# Nanobody mutations against a Sporosarcina IDEAL domain-containing protein

Target, an IDEAL domain-containing protein from Sporosarcina: MEEEVNLNLGWLSGEKVEVHELIMSTEGPVMVIIIHDISPVANLHVVRLFTLMGEEENNEYFIDMEVDSFSFTNEDTAVEFADRLLTMSALEMLNMMALNKKKHEVGLLH

Starting nanobody (both chains numbered sequentially): QVQLVESGGGLVQPGGSLRLSCAASGFISSLPTYAWFRQAPGKEREGVSWLRVRTGTTTYVDSVKDRFTISRHNANNTVYLQMNMLKPEDTAIYYCAAKAFIYSEGTVKIILYWGQGTQVTVSS

Modelled complex:
């Protein structure tokens, strides 16, 4: 037996992306983890976490808002981090996003 | 079309071991992820273990960590769940699951495949 979800990639259409995992609630998919390969030459892999909006009647979902993103120079490390996101508690995720925001602010000053 | 067939369930005493097998067959021979789920009587189905094929990364819920091991044998396209130190609370129907991602222009179809399940009973 099988279940099917259709996801419209929106602005990521035409980009080199891989859907890593859907995050489900009892009412259906609510978030998606995507690995975005921005530059194969530079070996830059971005793990992106998005909320979804959708029509439950049609099982069609759309990329809504980017919650956070995390950059890696190693593909396997990016995949491992994305798997860790699946098992994080809500509190762990909030703490991680707070730390990531701090790193982005420091990076922007460079 | 992908089909998942579980086997290896049965009756076992507390502290015993079982190895579940999940044979995957169908038109698409390689799937990016595999998982084991279980459903005890009167409870919701819960995830137990996950395997990412590309990296070999394995993940477990806390209640089975260090007792259960998920693995995959490439040659016969079979996923296993080795269950050790079994407890009465592990009693459930165990389901094999796998995902496929089918990309087309601007969209991706995500298909979740399920087996029919195999009963595991841990009782003295």
């Amino acid at each position: 037996m099988e279940e099917e979800v259709n996801l419209n990639l929106g602005w990521l259409s035409g980009e080199k992306v891989e859907v890593h995992e859907l995050i489900m609630s009892t009412e259906g998919p609510v978030m998606v983890i995507i690995i975005h390969d921005i530059s194969p030459v530079a070996n830059l892999h971005v793990v992106r976490l998005f909320t979804l909006m959708g029509e439950e009647e049609n099982n069609e979902y759309f990329i809504d808002m980017e919650v956070d993103s995390f950059s890696f120079t190693n593909e396997d490390t990016a995949v491992e981090f994305a798997d860790r996101l699946l098992t994080m508690s809500a509190l762990e995720m909030l703490n991680m996003m707070a730390l990531n925001k701090k790193k982005h602010e420091v990076g922007l000053l460079h | 079309q992908v089909q998942l067939v579980e086997s290896g369930g049965g009756l076992v005493q507390p502290g015993g071991s079982l190895r579940l097998s999940c044979a995957a067959s169908g038109f698409i021979s390689s799937l990016p992820t595999y998982a084991w789920f279980r459903q005890a009587p009167g409870k919701e189905r819960e995830g137990v273990s996950w395997l990412r094929v590309r990296t070999g990364t394995t993940t477990y819920v806390d209640s089975v960590k260090d007792r259960f091991t998920i693995s995959r044998h490439n040659a016969n396209n079979t996923v296993y769940l080795q269950m050790n130190m079994l407890k009465p609370e592990d009693t459930a129907i165990y389901y094999c699951a796998a995902k496929a991602f089918i990309y087309s222009e601007g969209t991706v179809k995500i298909i979740l495949y399920w087996g029919q399940g195999t009963q595991v009973t841990v009782s003295s």

All structures and binding changes here were computed predictions, and none was measured.

Candidate 1. Arg54→Tyr/Lys99→Gly/Tyr103→Phe was made on the starting design, the first reference. In CDR2, Arg54 had formed salt bridges with target Glu18 and Glu75. In CDR3, Lys99 had paired with target Glu21, and Tyr103 had hydrogen-bonded to the target's Val19 backbone. The mutations greatly weakened predicted binding, and no reliable complex emerged. Losing two positive charges and a hydroxyl at once may explain this, but the effects could not be separated.

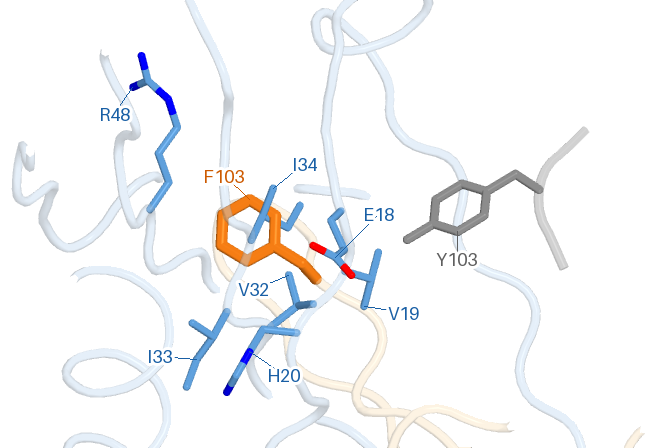
Tyr103→Phe near target Glu18, Val19 and His20, with the variant laid onto the earlier pose (old side chain gray, new one orange, target residues blue). Only one of the repeated predictions is pictured each time, with dashes for its possible hydrogen bonds; the discussion ignores those that don't recur across predictions.

Candidate 2. Ile110→Leu altered a CDR3 residue that paired its backbone with target Val5 and rested against target Leu7 and Leu22. The variant was predicted to bind less tightly than the reference. Its placement on the target was uncertain. Leucine is just as hydrophobic, so the difference probably lay in shape: isoleucine branches next to the backbone, which suits an extended strand.

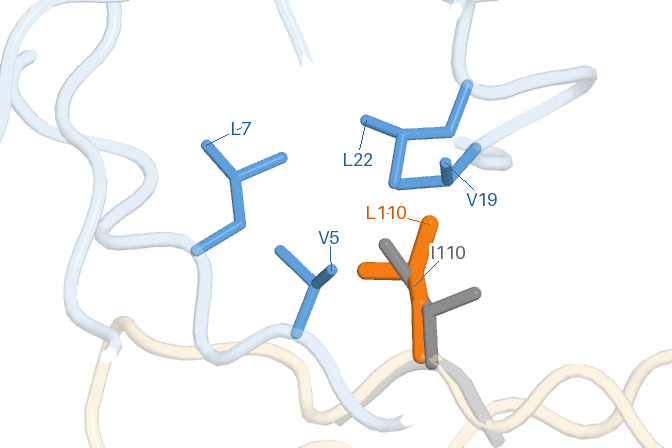
Ile110→Leu with target Val5, Leu7, Val19 and Leu22.

Candidate 3. Ile111→Tyr replaced a CDR3 side chain that only grazed target Glu2, Glu3 and Glu4. Introducing it decreased predicted affinity. The ring lay against target Glu4, and binder Thr59 reached target Asp83, but binder Lys109 stopped packing on Glu4. The tyrosine may have displaced a better partner for that glutamate.

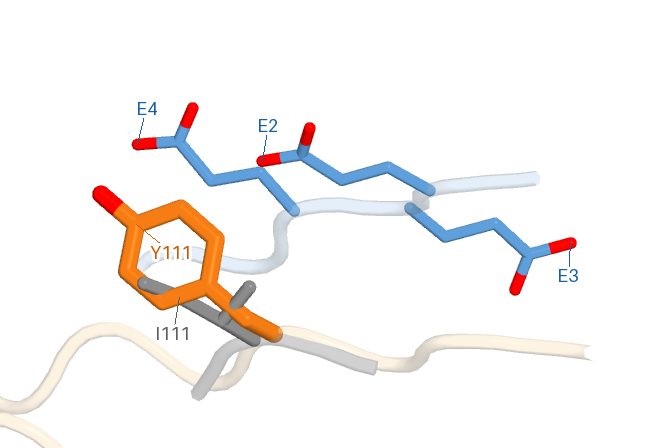
Ile111→Tyr with target Glu2, Glu3 and Glu4.

Candidate 4. Ile110→Met changed the isoleucine that lay against target Leu7 and Leu22. Compared with the reference, it produced looser modelled binding. Methionine kept the backbone bond to target Val5 and touched Val5 and Leu22, but lost Leu7. A flexible, unbranched chain seemed to fit this hydrophobic patch less well.

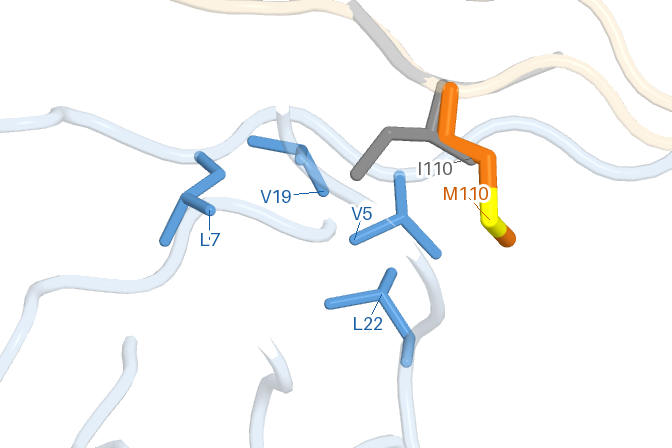
Ile110→Met with target Val5, Leu7, Val19 and Leu22.

Candidate 5. Thr55→Ser/Lys99→Leu/Leu112→Arg spanned CDR2 and CDR3. Thr55 had brushed target Asp76 and Val79, Lys99 had been salt-bridged to target Glu21, and Leu112 had bonded to target Glu3 through its backbone. The mutations greatly strengthened predicted binding, and the variant became the reference. Arg112 kept the backbone bond, took over the Glu21 salt bridge and lay against target Glu3 and Met24. Leu99 packed on target Glu21 and Leu22, while Ser55 made no lasting contact. Elsewhere, binder Thr33, Phe37 and Arg45 engaged target Glu21, Met24 and Thr26 respectively, and binder Arg54 let go of target Glu75. Moving the charge plausibly freed position 99 for hydrophobic packing, though no mutation could be credited alone.

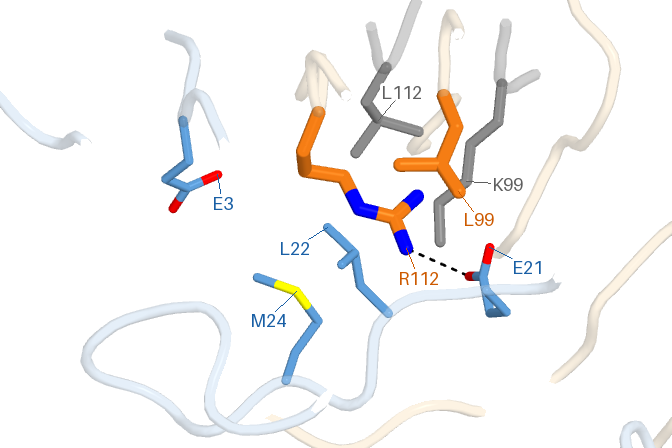
Leu112→Arg and Lys99→Leu with target Glu3, Glu21, Leu22 and Met24.

Candidate 6. Val108→Asp changed a CDR3 residue that paired its backbone with target Leu7 and contacted target Leu7, Leu9 and Val19. The complex was computed to be less tight than the reference. Aspartate kept only the Leu7 contacts, and binder Gly106 lost its backbone bonds to target Leu9 and Gly10. A charge among hydrophobic side chains probably loosened this end of the pairing.

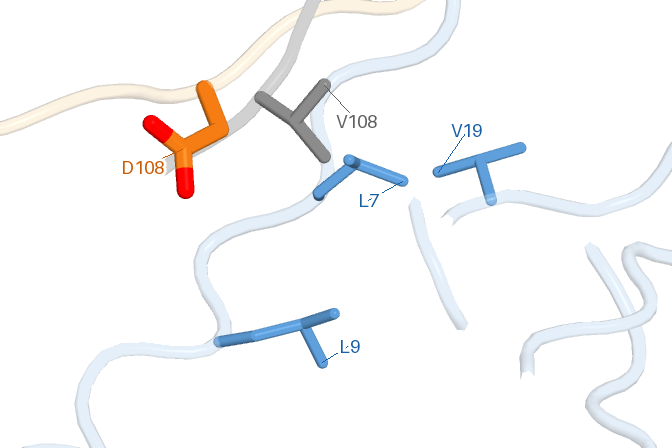
Val108→Asp with target Leu7, Leu9 and Val19.

Candidate 7. Lys109→Glu reversed the charge of a CDR3 residue that lay along target Glu4 and formed a salt bridge with it. The mutation sharply decreased predicted affinity, leaving no dependable pose. Repulsion from the target's run of Glu2, Glu3 and Glu4 probably added to the cost of losing the lysine.

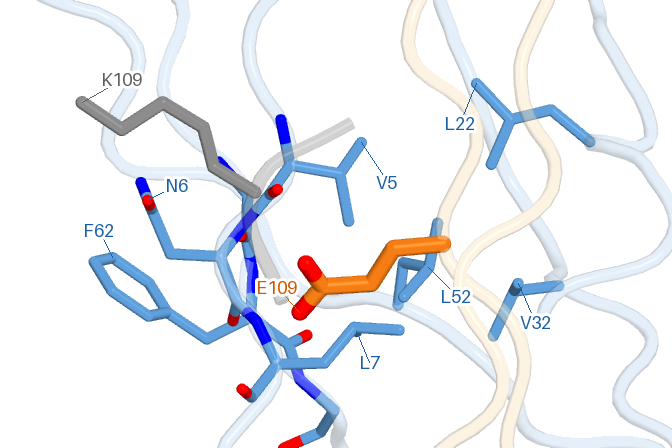
Lys109→Glu, with the variant laid onto the earlier pose, near target residues including Val5, Asn6 and Leu7.

Candidate 8. Thr33→Ser removed a methyl group from a CDR1 residue hydrogen-bonded to target Glu21. It produced tighter predicted binding and was carried forward in the new reference. Serine kept the bond. Binder Arg45 gained a hydrogen bond to the target's Ser25 backbone and packing on Thr26, while binder Trp50 left target Thr87. The smaller residue may have let the nanobody settle differently.

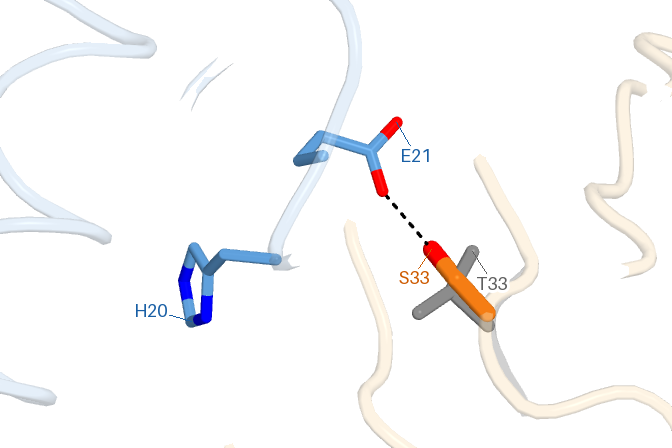
Thr33→Ser with target His20 and Glu21.

Candidate 9. Lys109→Leu/Arg112→Tyr/Tyr113→Phe changed three CDR3 residues. Lys109 and Arg112 had formed salt bridges with target Glu4 and Glu21, and Tyr113 had rested on target Glu2. The mutations greatly weakened modelled binding. Leu109 turned to target Asn6, Tyr112 packed on target Leu22, and Phe113 stayed on Glu2. Both salt bridges vanished, as did binder Ser33's bond to Glu21. The lost charges were the likeliest cause, although they were not isolated here.

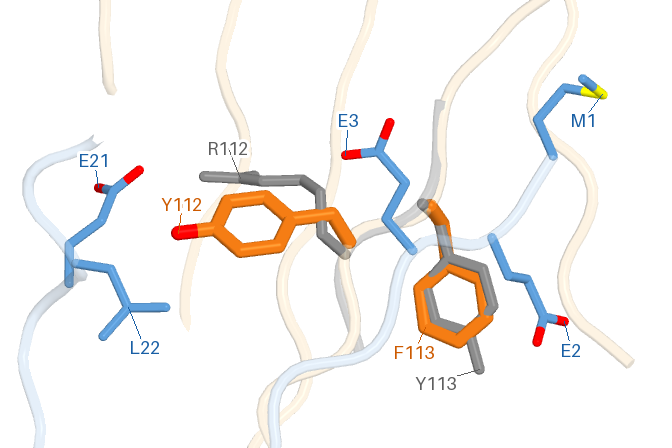
Arg112→Tyr and Tyr113→Phe, with the old binder laid onto the new pose, beside target Glu2, Glu3, Glu21 and Leu22.

Candidate 10. Ile28→Thr altered a CDR1 residue with no stable target contact. The variant was predicted to bind about as tightly as the reference, and was not kept. Threonine also stayed clear of the target, which probably explained the tolerance. Binder Trp114 lost its packing on target Met1 at no evident cost.

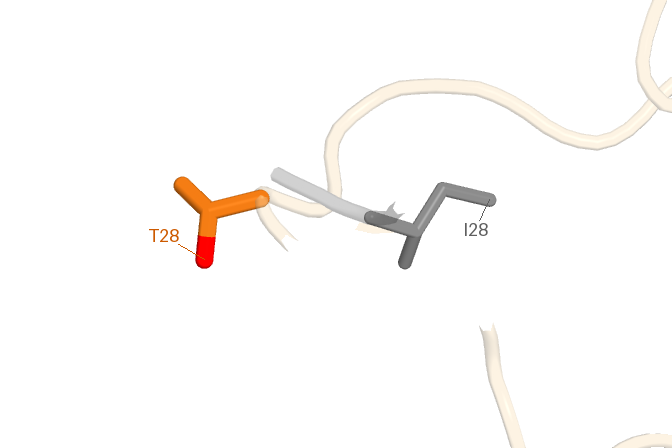
Ile28→Thr, with no target residue near enough to draw.

Candidate 11. Phe101→Ser removed a CDR3 ring that lay against target Val19. Introducing it increased predicted affinity, and the variant became the reference. Serine only skimmed Val19, and binder Arg112 shifted its packing from target Glu3 to Met24. The contacts did not clearly explain the gain, though less bulk may have eased the loop's fit.

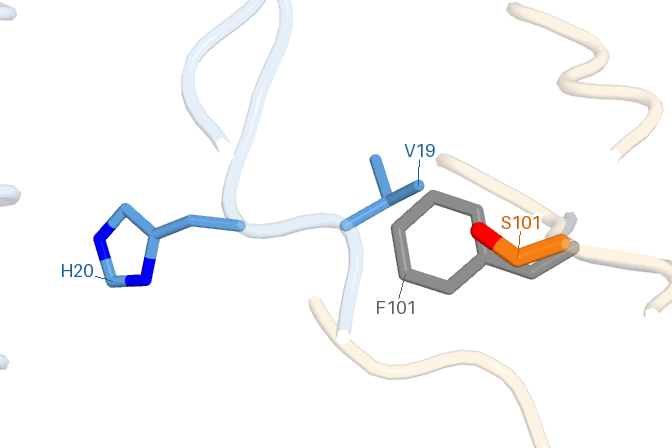
Phe101→Ser with target Val19 and His20.

Candidate 12. Arg54→Tyr/Leu99→Ile/Tyr103→Ser came next. Arg54 by then had no persistent target partner, Leu99 touched target Glu21 and Leu22, and Tyr103 lay on target Glu18 while bonding to the Val19 backbone. Together the mutations produced looser computed binding. Ile99 kept Glu21 but missed Leu22, neither Tyr54 nor Ser103 held on to the target, and binder Val108 lost target Val19. Either CDR3 mutation could have been responsible.

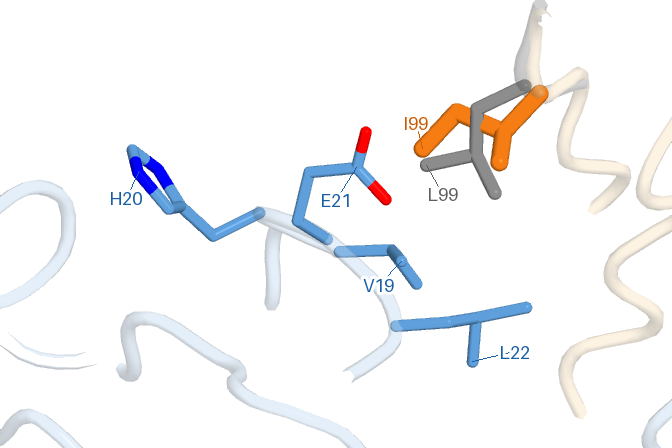
Leu99→Ile with target Val19, His20, Glu21 and Leu22.

Candidate 13. Lys109→Tyr replaced the lysine lying along target Glu4, which in this reference formed no salt bridge. The mutation greatly weakened predicted binding. Tyrosine moved to target Asn6, as leucine had. Binder Arg45 and Arg52 lost their hydrogen bonds to the target backbone at Thr26 and His20. A long, positive side chain appeared to matter beside this acidic stretch even without a direct ion pair.

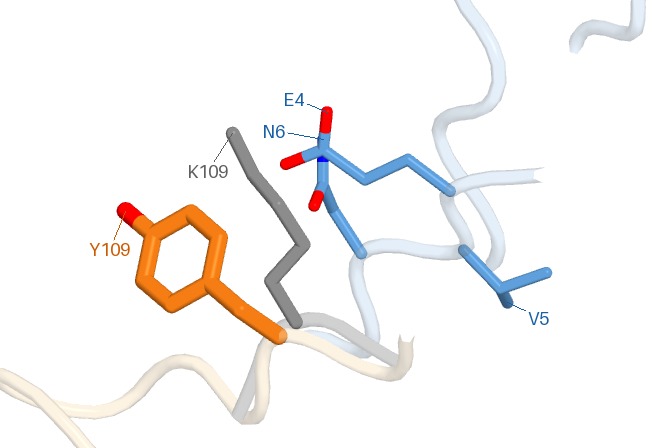
Lys109→Tyr with target Glu4, Val5 and Asn6.

Candidate 14. Val108→Phe enlarged a residue nestled against target Leu7 and Val19. The complex was predicted to be less tight than the reference. The ring kept those contacts and added target Leu9 and Val17, but binder Tyr103 lost its bond to the Val19 backbone. Alongside the aspartate result, this suggested a site that suited a small hydrophobic residue.

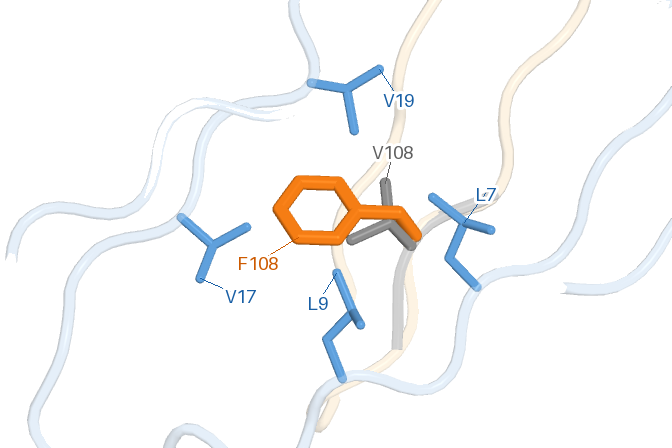
Val108→Phe with target Leu7, Leu9, Val17 and Val19.

Candidate 15. Leu99→Gly removed the side chain resting on target Glu21 and Leu22. Introducing it sharply decreased modelled affinity. Glycine made no lasting contact, and binder Ser33, Phe37 and Arg45 lost interactions with target Glu21, Met24 and Thr26. A new salt bridge from binder Arg52 to target Asp83 did not compensate. Leucine probably both filled this space and steadied its neighbors.

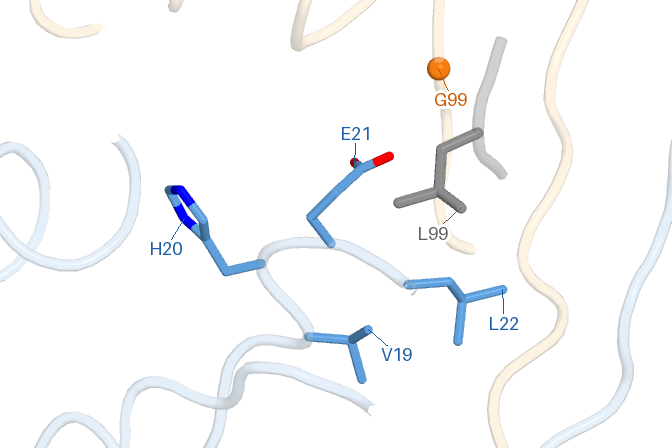
Leu99→Gly with target Val19, His20, Glu21 and Leu22.

Candidate 16. Ser101→His/Ile110→Val/Tyr113→Phe lay wholly in CDR3. Ser101 had skimmed target Val19, Ile110 had contacted target Val5, Leu7, Val19 and Leu22, and Tyr113 had rested on target Glu2. The combination produced looser predicted binding. His101 packed on Val19 and Phe113 stayed on Glu2, while Val110 kept its backbone bond but lost the packing on Val5 and Leu7. Both the shorter residue at 110 and the renewed bulk at 101 were plausible causes.

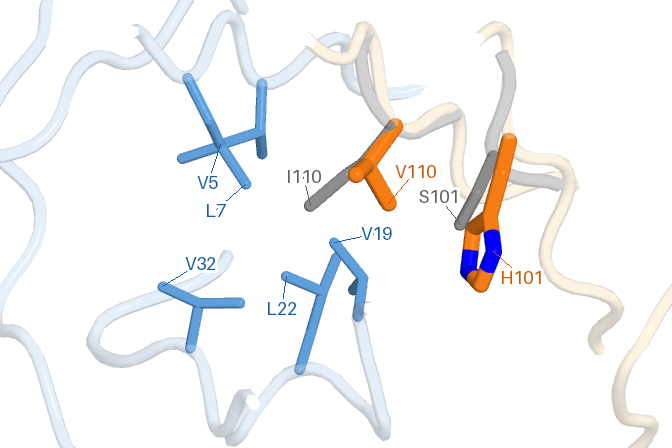
Ile110→Val and Ser101→His with target Val5, Leu7, Val19 and Leu22.

The best design was candidate 11, carrying Thr33→Ser/Thr55→Ser/Lys99→Leu/Phe101→Ser/Leu112→Arg. It was predicted to bind far more tightly than the starting nanobody, with a confidently modelled interface.

Final sequence: QVQLVESGGGLVQPGGSLRLSCAASGFISSLPSYAWFRQAPGKEREGVSWLRVRSGTTTYVDSVKDRFTISRHNANNTVYLQMNMLKPEDTAIYYCAALASIYSEGTVKIIRYWGQGTQVTVSS

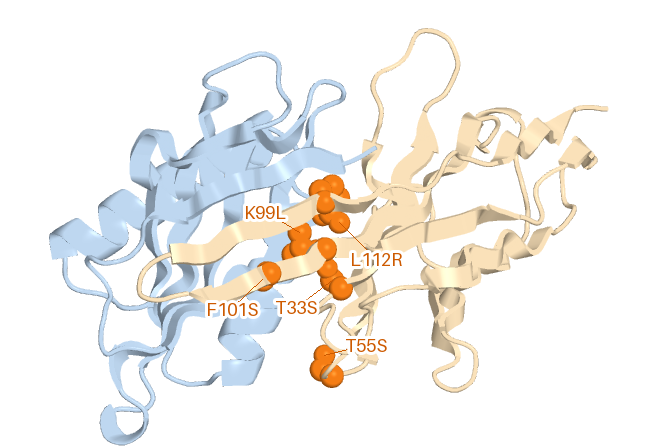
The whole final complex, with the target pale blue, the binder pale orange and side chains that differ from the start as orange spheres.

The predictions favored a binder whose CDR3 ran alongside the target's N-terminal strand, with backbone bonds from binder positions 106, 108, 110, 112 and 114. On the hydrophobic side of that pairing, facing target Val5, Leu7, Val19 and Leu22, they favored valine at 108 and isoleucine at 110. On the acidic side, they favored lysine at 109, next to target Glu4.

Around target Glu21, the preferred binder arrangement was leucine at 99 for packing, serine at 33 for a hydrogen bond and arginine at 112 for a salt bridge, although the arginine was never tested alone. Serine was preferred to phenylalanine at 101. Binder Tyr103 and Arg52 bonded to the target backbone at Val19 and His20, and framework Phe37 and Arg45 extended the interface to target Met24 and Thr26.

The predictions argued against charge or bulk at binder position 108, replacing Lys109, reshaping Ile110, a tyrosine at 111 and removing the side chain at 99. A residue that touched more of the target did not necessarily improve predicted binding, particularly when a neighbor lost a contact in exchange.